The target was small ribosomal subunit protein bS6 from Bacillota.

Target sequence: MRAYETMLVLKADLEEAARDAAIEKYEGVVAKEGGTVLPTTKLGKRRLAYEINKNREGFYALLNFEANTTTPAELERLLKIDENVLRYLTTVKEQ

Starting nanobody sequence: QLQLVESGGGLVQAGGSMRLSCAASGFTGDIRMGWHRQAPGKQRELVAKIYTRGARYDDSVKGRFTISRDNTKNTVYLQMNSLKVEDTAVYYCAAIVFEDDELHRYWGQGTQVTVSS

Predicted starting complex, target first:
Amino acid sequence: MRAYETMLVLKADLEEAARDAAIEKYEGVVAKEGGTVLPTTKLGKRRLAYEINKNREGFYALLNFEANTTTPAELERLLKIDENVLRYLTTVKEQ
Amino acid sequence: QLQLVESGGGLVQAGGSMRLSCAASGFTGDIRMGWHRQAPGKQRELVAKIYTRGARYDDSVKGRFTISRDNTKNTVYLQMNSLKVEDTAVYYCAAIVFEDDELHRYWGQGTQVTVSS
């Protein structure tokens, strides 16, 4: 088990309920893979450095979790195909 | 089939306390639970969600509300202290499962919480 952080950038025009559902989906992927889901940090709307799929803003959230080393790949497999996800980045958290 | 049974709502004076309960049954997979509320004329909003470790709260209830879970009964609780008139709403238990790359969300029937001044 290692500690990970996944940054999600969602379409900024999603309603709050849809943003929460998207976050919950990916928290669920971690849990299904046997991981420990920690509280997600919502960072809010921010401007993108460049336009992504006609979006100039994104809603940023940080998923915090502990999981097996195979879980980030499964999470990213699903993130890649989600039309509401503009960007994502998973990093290993120290400590 | 997953079923949610809520209890504990009612009328309370401002400054008072109330505890809501939600028991889940009929579950065959991983389940995550939380509380939402809907005030008159507003959209349903998250109040609190419990994680494997820790919880997330809406900013308006932090320090006043506490979500907890009884691991042996698949039951979550919402302890509401220092209640305000603006906490008046229908409170819904929510359960969320993820299966087959899809999110499945279940709602309780809701319980009215009315805070009088």
């Amino acid at each position: 088990m290692r500690a990970y952080e996944t940054m999600l950038v969602l379409k900024a025009d999603l309603e709050e309920a849809a943003r929460d559902a998207a976050i919950e989906k990916y928290e669920g992927v971690v849990a299904k893979e046997g991981g420990t889901v920690l509280p997600t940090t919502k960072l809010g709307k921010r401007r993108l450095a460049y336009e992504i799929n006609k979006n100039r803003e994104g809603f940023y959230a940080l998923l915090n979790f502990e999981a097996n080393t195979t879980t980030p790949a499964e999470l990213e497999r699903l993130l890649k195909i989600d039309e509401n996800v503009l960007r994502y980045l998973t990093t290993v958290k120290e400590q | 089939q997953l079923q949610l049974v809520e209890s504990g709502g009612g009328l309370v004076q401002a400054g008072g306390s109330m505890r809501l309960s939600c028991a889940a049954s009929g579950f065959t997979g991983d389940i995550r639970m939380g509380w939402h509320r809907q005030a008159p004329g507003k959209q349903r909003e998250l109040v609190a969600k419990i994680y494997t470790r820790g919880a997330r709260y809406d900013d308006s209830v932090k320090g006043r509300f506490t979500i907890s879970r009884d691991n042996t009964k698949n039951t979550v609780y919402l302890q509401m202290n220092s209640l305000k008139v603006e906490d008046t709403a229908v409170y819904y238990c929510a359960a969320i499962v993820f299966e087959d790359d899809e999110l499945h969300r279940y709602w309780g029937q809701g319980t009215q919480v009315t805070v009088s001044s």

All structures here were modelled, and every effect on binding is a prediction rather than a measurement.

After D30N and R32V, the binder showed a large predicted gain in affinity over the starting design, which could not be placed reliably on the target. In CDR1, N30 donated hydrogen bonds to the backbone of target G34 and G35, while V32 lay against target V37. An amide suits the exposed backbone of a glycine loop, and a small hydrocarbon suits a valine, but the variant did not separate their contributions. It became the baseline.

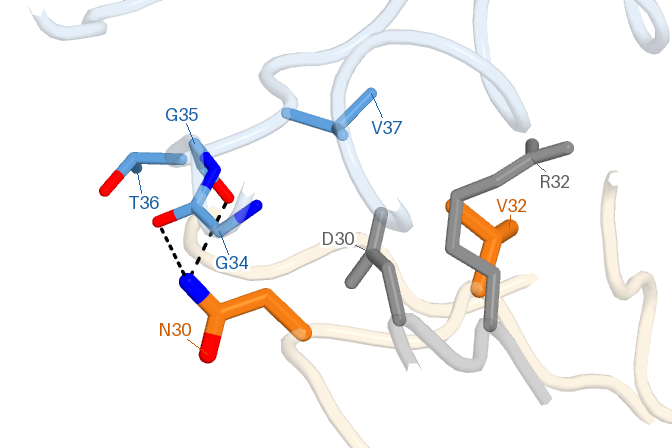
D30N and R32V near target G34 to V37, with the old binder laid onto the new pose, old side chains gray, new ones orange and target residues blue. Here and below, any dashes link polar atoms that lie close in one sampled model; a bond that most other predictions lack is treated as absent in the text.

For the F98L variant, predicted affinity fell sharply relative to the baseline. F98, in CDR3, had covered target helix residues K25, G28, V29 and L78. Leucine kept G28 and V29 and reached target K32, but gave up K25 and L78. Hydrophobic character alone was apparently insufficient at this site, and F98 stayed.

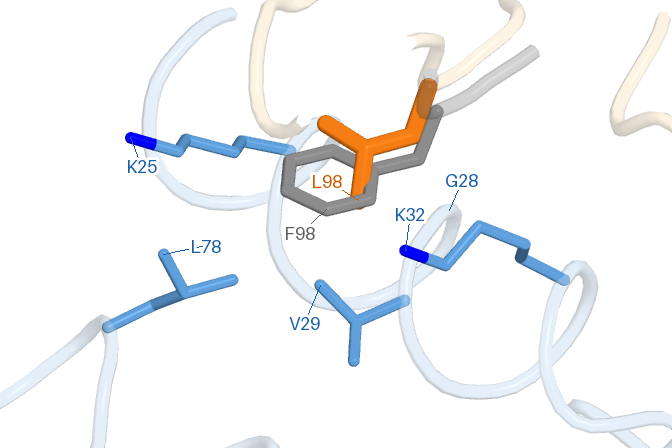
F98L beside target K25, G28, V29, K32 and L78.

K49H with F98T left the nanobody a much weaker binder in prediction, with no dependable binding mode. K49, in CDR2, had formed salt bridges with target E24 and E27, which a shorter, mostly neutral histidine would struggle to maintain. Threonine also brought a hydroxyl to a largely nonpolar contact. Either could have been responsible, and neither was kept.

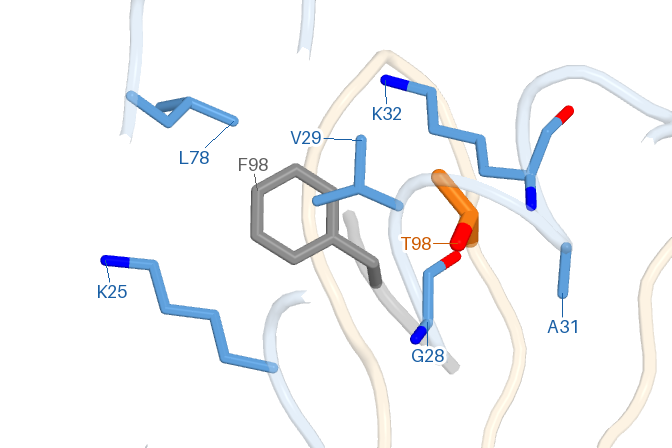
F98T laid onto the earlier design's pose, near target K25, G28, V29 and L78.

Swapped into the baseline, K49R and F98W severely impaired modelled binding, and the complex lost its defined arrangement. Both mutations preserved the general chemistry, a cation for target E24 and E27 and an aromatic ring for the helical surface, but both added bulk. Crowding was a possible cause, although it could not be assigned to either position.

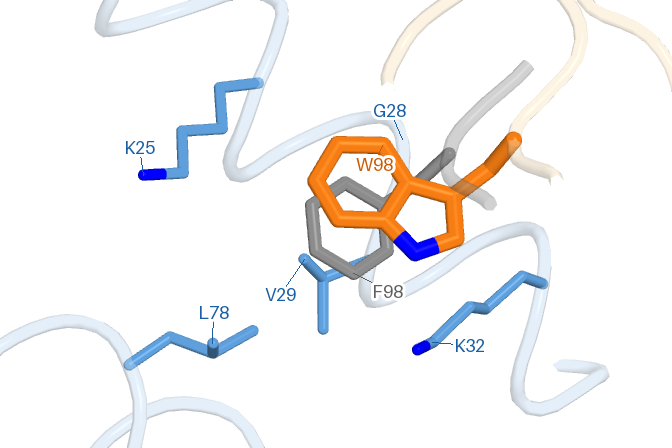
F98W with target K25, G28, V29, K32 and L78.

Against the target, G54Y made for a far worse predicted binder. G54, in CDR2, had only grazed target P39, and with tyrosine there the nanobody found no convincing placement. The ring may have lacked room, or the loop may have needed a backbone conformation that glycine adopts most easily.

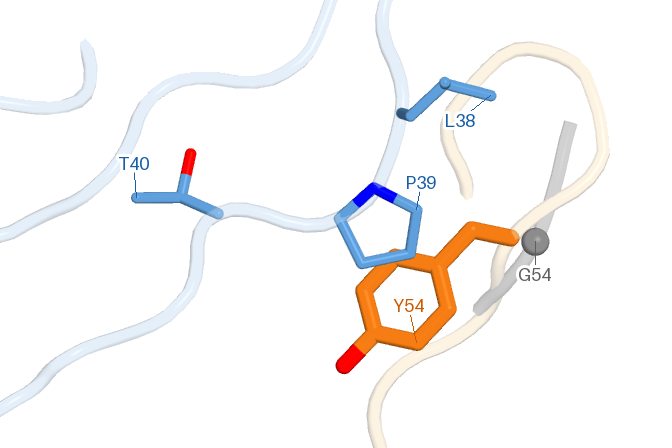
G54Y laid onto the earlier design's pose, beside target L38, P39 and T40.

After F98W and D101S, the binder suffered a large loss in computed affinity, and its position became uncertain. D101, in CDR3, had paired with target R77 and rested against L78, despite lying near the like charge of target E74. Serine would relieve that repulsion but forfeit the salt bridge. Tryptophan had again appeared in an unfavorable pair, without being tested alone.

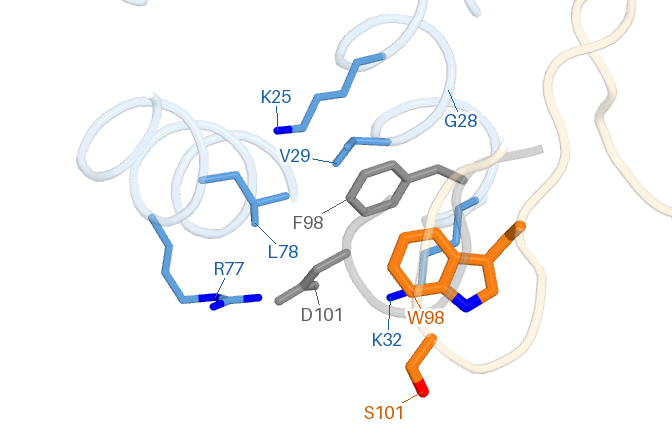
F98W and D101S with target K25, G28, V29, R77 and L78.

For the variant carrying N30D and R56L, expected affinity dropped far below the baseline, and no reliable complex emerged. N30 had bonded to the backbone of target G34 and G35, and R56, in CDR2, to that of target T40. Neither a charged aspartate nor a leucine side chain can donate a hydrogen bond, which may have contributed to the loss.

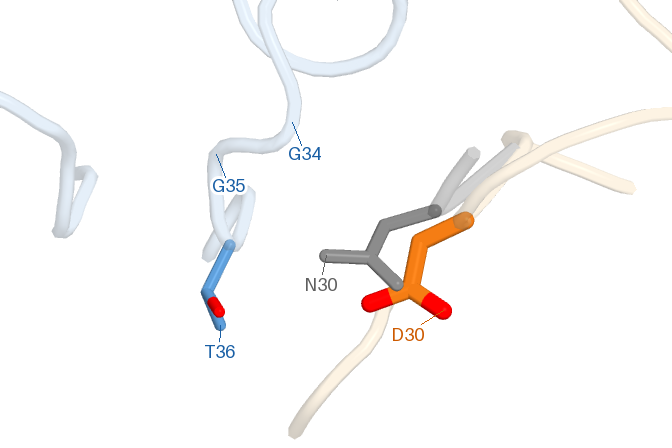
N30D beside target G34, G35 and T36.

R56K left the nanobody a stronger predicted binder. Lysine preserved the hydrogen bond to the backbone of target T40 and added packing against P39. Its flexible methylene chain plausibly settled against the proline ring while its amino group remained a donor. The mutation joined D30N and R32V in the baseline.

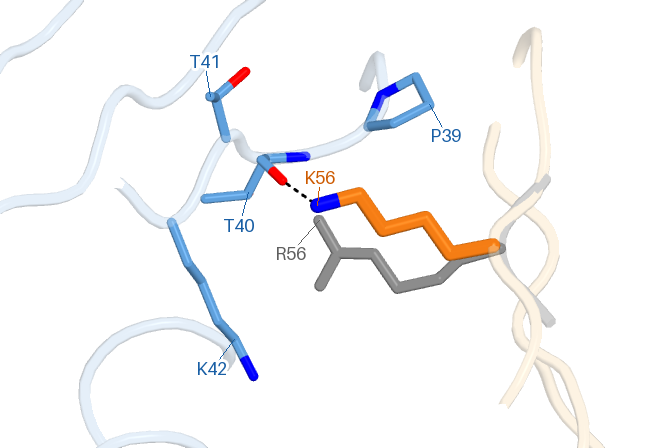
R56K alongside target P39, T40, T41 and K42.

Introduced together, N30Q and R105Y impaired predicted binding. The longer amide of Q30 lost the backbone bonds to target G34 and G35 and merely brushed A31 and G35. In CDR3, Y105 replaced the salt bridge to target E24 with a hydrogen bond and packing. Both the reach of the amide and the missing charge may have mattered, and the baseline stood.

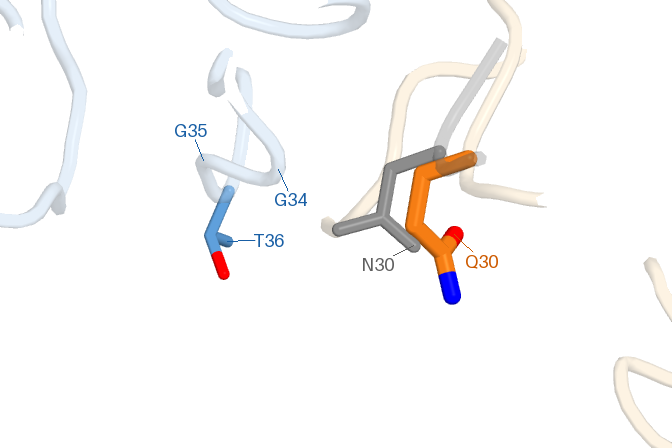
N30Q beside target G34, G35 and T36.

G29S made for a much poorer binder in the model. Neither glycine nor serine at this CDR1 position made lasting contact with the target, yet the neighboring N30 lost its hydrogen bonds to target G34 and G35. The effect therefore seemed indirect, with glycine permitting a loop shape that presented the asparagine to its partners.

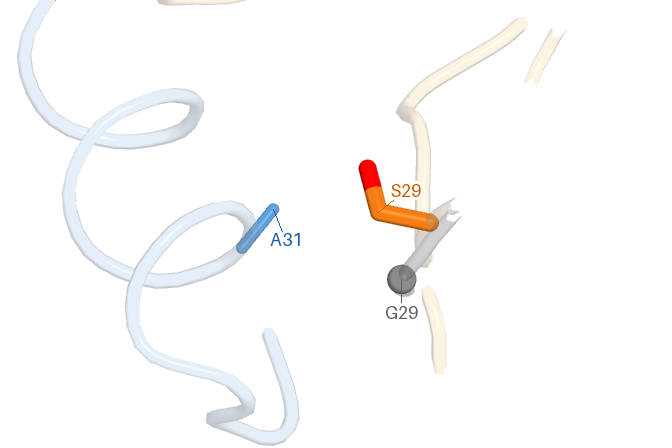
G29S in the binder, shown with target A31.

After F98M, the binder showed a steep loss in predicted affinity. In the current baseline, F98 touched target K25, G28, V29, K32 and L78, and methionine retained all but L78. With so similar a footprint, the contacts did not account well for the size of the loss. A flexible chain may have fitted the surface less firmly than the ring.

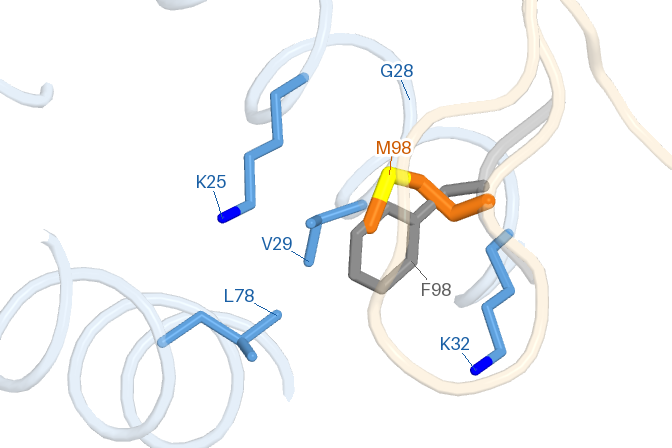
F98M against target K25, G28, V29, K32 and L78.

For the V32M and K56Y variant, computed affinity fell far below the baseline. M32 lay against target E27 and A31 instead of V37, and Y56 gave up the contacts with target P39 and T40. Binder N30 switched its hydrogen bonding from target G34 and G35 to A31, while binder K49 stopped packing against E24. The disturbance thus extended beyond the mutated sites.

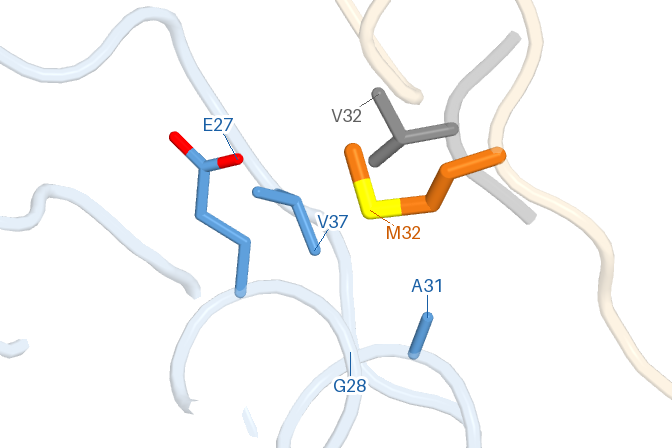
V32M among target E27, G28, A31 and V37.

K56T with I96K left the nanobody about an equally good binder in prediction. T56 still touched target P39 but lost the bond to T40, whereas K96, in CDR3, kept the isoleucine's packing against target E24 and added a salt bridge. Elsewhere, binder N30 lost its bond to G34, K49 its packing on E24, and R53 its backbone pairing with V37. Gains and losses may have cancelled, and the pair was not adopted.

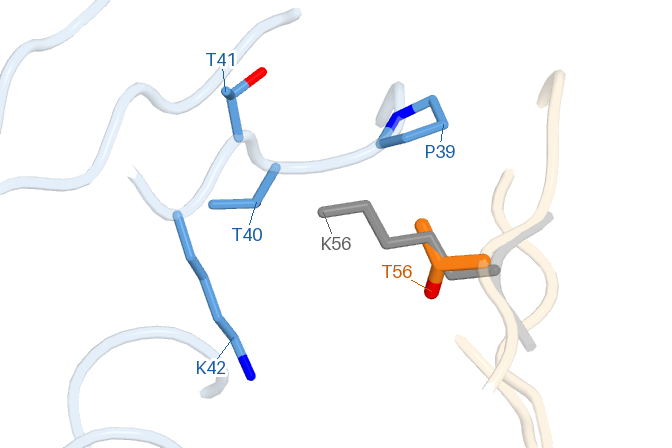
K56T alongside target P39, T40, T41 and K42.

Placed in the baseline, R105P greatly impaired predicted binding and left no trustworthy model of the complex. Proline could not replace the arginine's salt bridge to target E24. It also restricts the backbone and lacks an amide hydrogen, so distortion of CDR3 may have compounded the loss of charge.

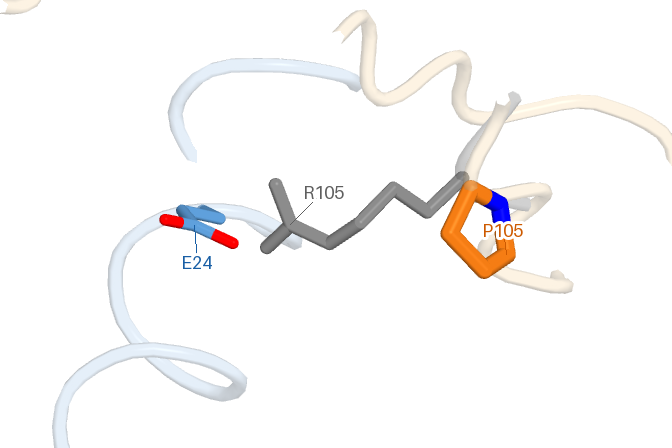
R105P with target E24.

Y51L and R53W together made for a far worse predicted binder, without a settled orientation. In CDR2, Y51 had spread across target V37, L38 and P39. R53 had packed against target T36 and L38, paired its backbone with V37 and formed a salt bridge with E66. Leucine offered less surface and tryptophan no charge, though their separate costs remained unknown.

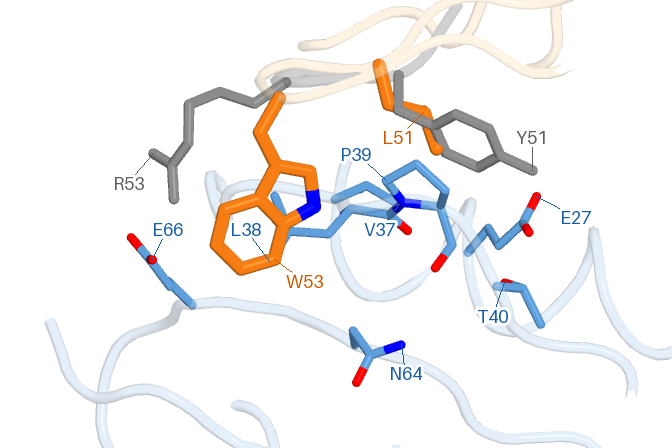
Y51L and R53W laid onto the earlier design's pose, near target V37, L38, P39 and E66.

After T52Y, the binder lost much of its predicted affinity and could no longer be positioned with confidence. T52, in CDR2, had sat against target T36 and V37, hydrogen bonding to the V37 backbone through both its main chain and its side chain. Tyrosine carries its hydroxyl much farther out, and its ring probably prevented so close an approach.

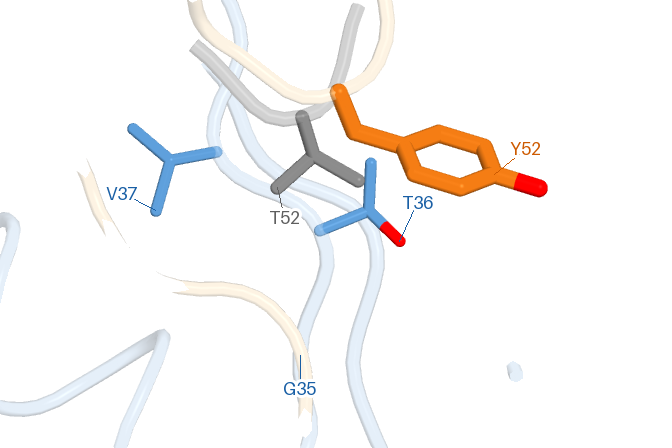
T52Y next to target G35, T36 and V37.

For the V32R variant, modelled affinity fell steeply, and the binding mode was again unresolved. This reversion replaced a compact partner for target V37 with a long, charged side chain that presumably fitted the nonpolar contact poorly. It isolated one of the first two mutations and showed that valine mattered in this baseline, without settling what D30N contributed.

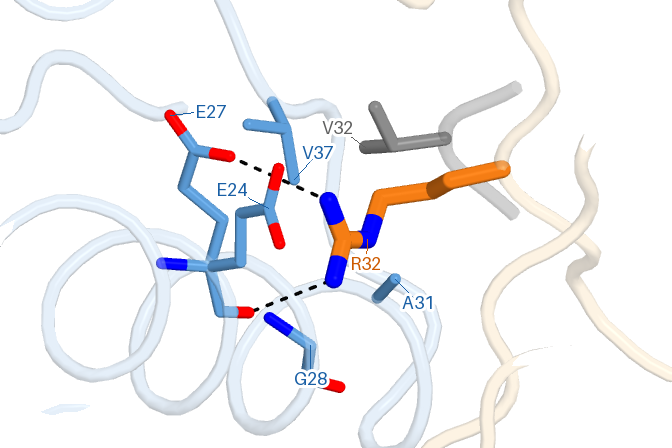
V32R among target E24, E27, G28, A31 and V37.

K56Y with I96L left the nanobody a much weaker predicted binder. L96 still lay against target E24, but Y56 again made no persistent contact where lysine had engaged P39 and T40. Binder V32 lost its packing against target V37, R53 its backbone bond to that residue, and K49 its packing against E24. The recurrence cast suspicion on tyrosine, although an effect of leucine could not be excluded.

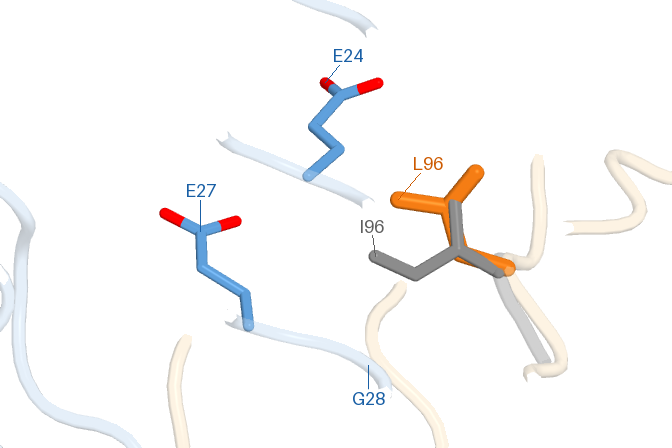
I96L near target E24, E27 and G28.

Swapped into the baseline, T28S and F98V greatly boosted predicted binding. Position 28, in CDR1, made no stable target contact before or after. V98 kept target K25, G28 and V29 while releasing K32 and L78. Around it, binder D101 gained a backbone hydrogen bond to target K25 and binder L103 reached target A21, while N30 exchanged its bond to target G34 for one to A31. A short, branched valine may have let CDR3 settle closer to the helix than leucine or methionine could, but serine may also have acted through the shape of CDR1. Both mutations were kept.

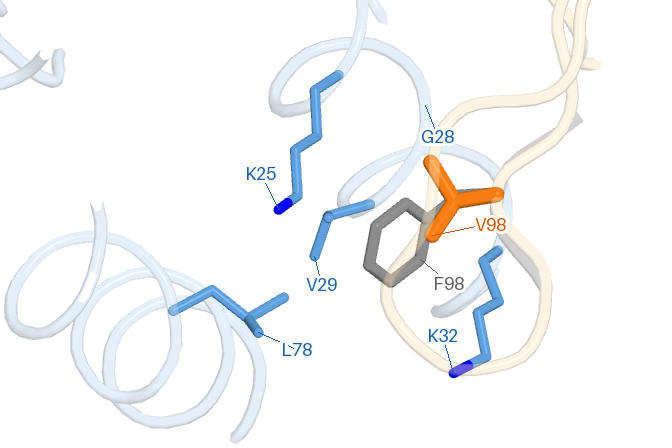
F98V with target K25, G28, V29, K32 and L78.

This variant was the best overall, carrying T28S, D30N, R32V, R56K and F98V. It had a confidently modelled interface and was predicted to bind far better than the starting design.

Final sequence: QLQLVESGGGLVQAGGSMRLSCAASGFSGNIVMGWHRQAPGKQRELVAKIYTRGAKYDDSVKGRFTISRDNTKNTVYLQMNSLKVEDTAVYYCAAIVVEDDELHRYWGQGTQVTVSS

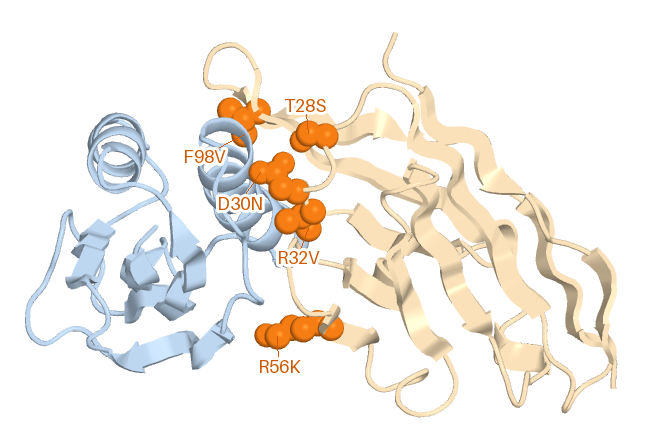
The whole final complex, with the target pale blue, the binder pale orange and the side chains that differ from the start as orange spheres.

The predictions favored a binder that followed the target's G34 to T40 loop closely and hydrogen bonded to its backbone. On the binder, that meant a short amide at 30, valine at 32, and the Y51, T52 and R53 stretch, which supplied aromatic packing, backbone pairing with target V37 and a charge for target E66. Lysine at 56 combined packing with hydrogen bonding. Glycine was preferred to the replacements tried at binder positions 29 and 54, despite making little or no contact.

Along the target's helices, the favored design met E24 and E27 with the positive charges of K49 and R105, and met target R77 with D101. Binder I96, V98 and L103 provided nonpolar packing, with the compact valine at 98 favored in company with S28. The predictions argued against leucine or methionine at 98, arginine at 32, tyrosine at 52 or 54, serine at 29 and proline at 105. Tryptophan at 98 and tyrosine at 56 also looked best avoided, although that evidence came only from paired mutations.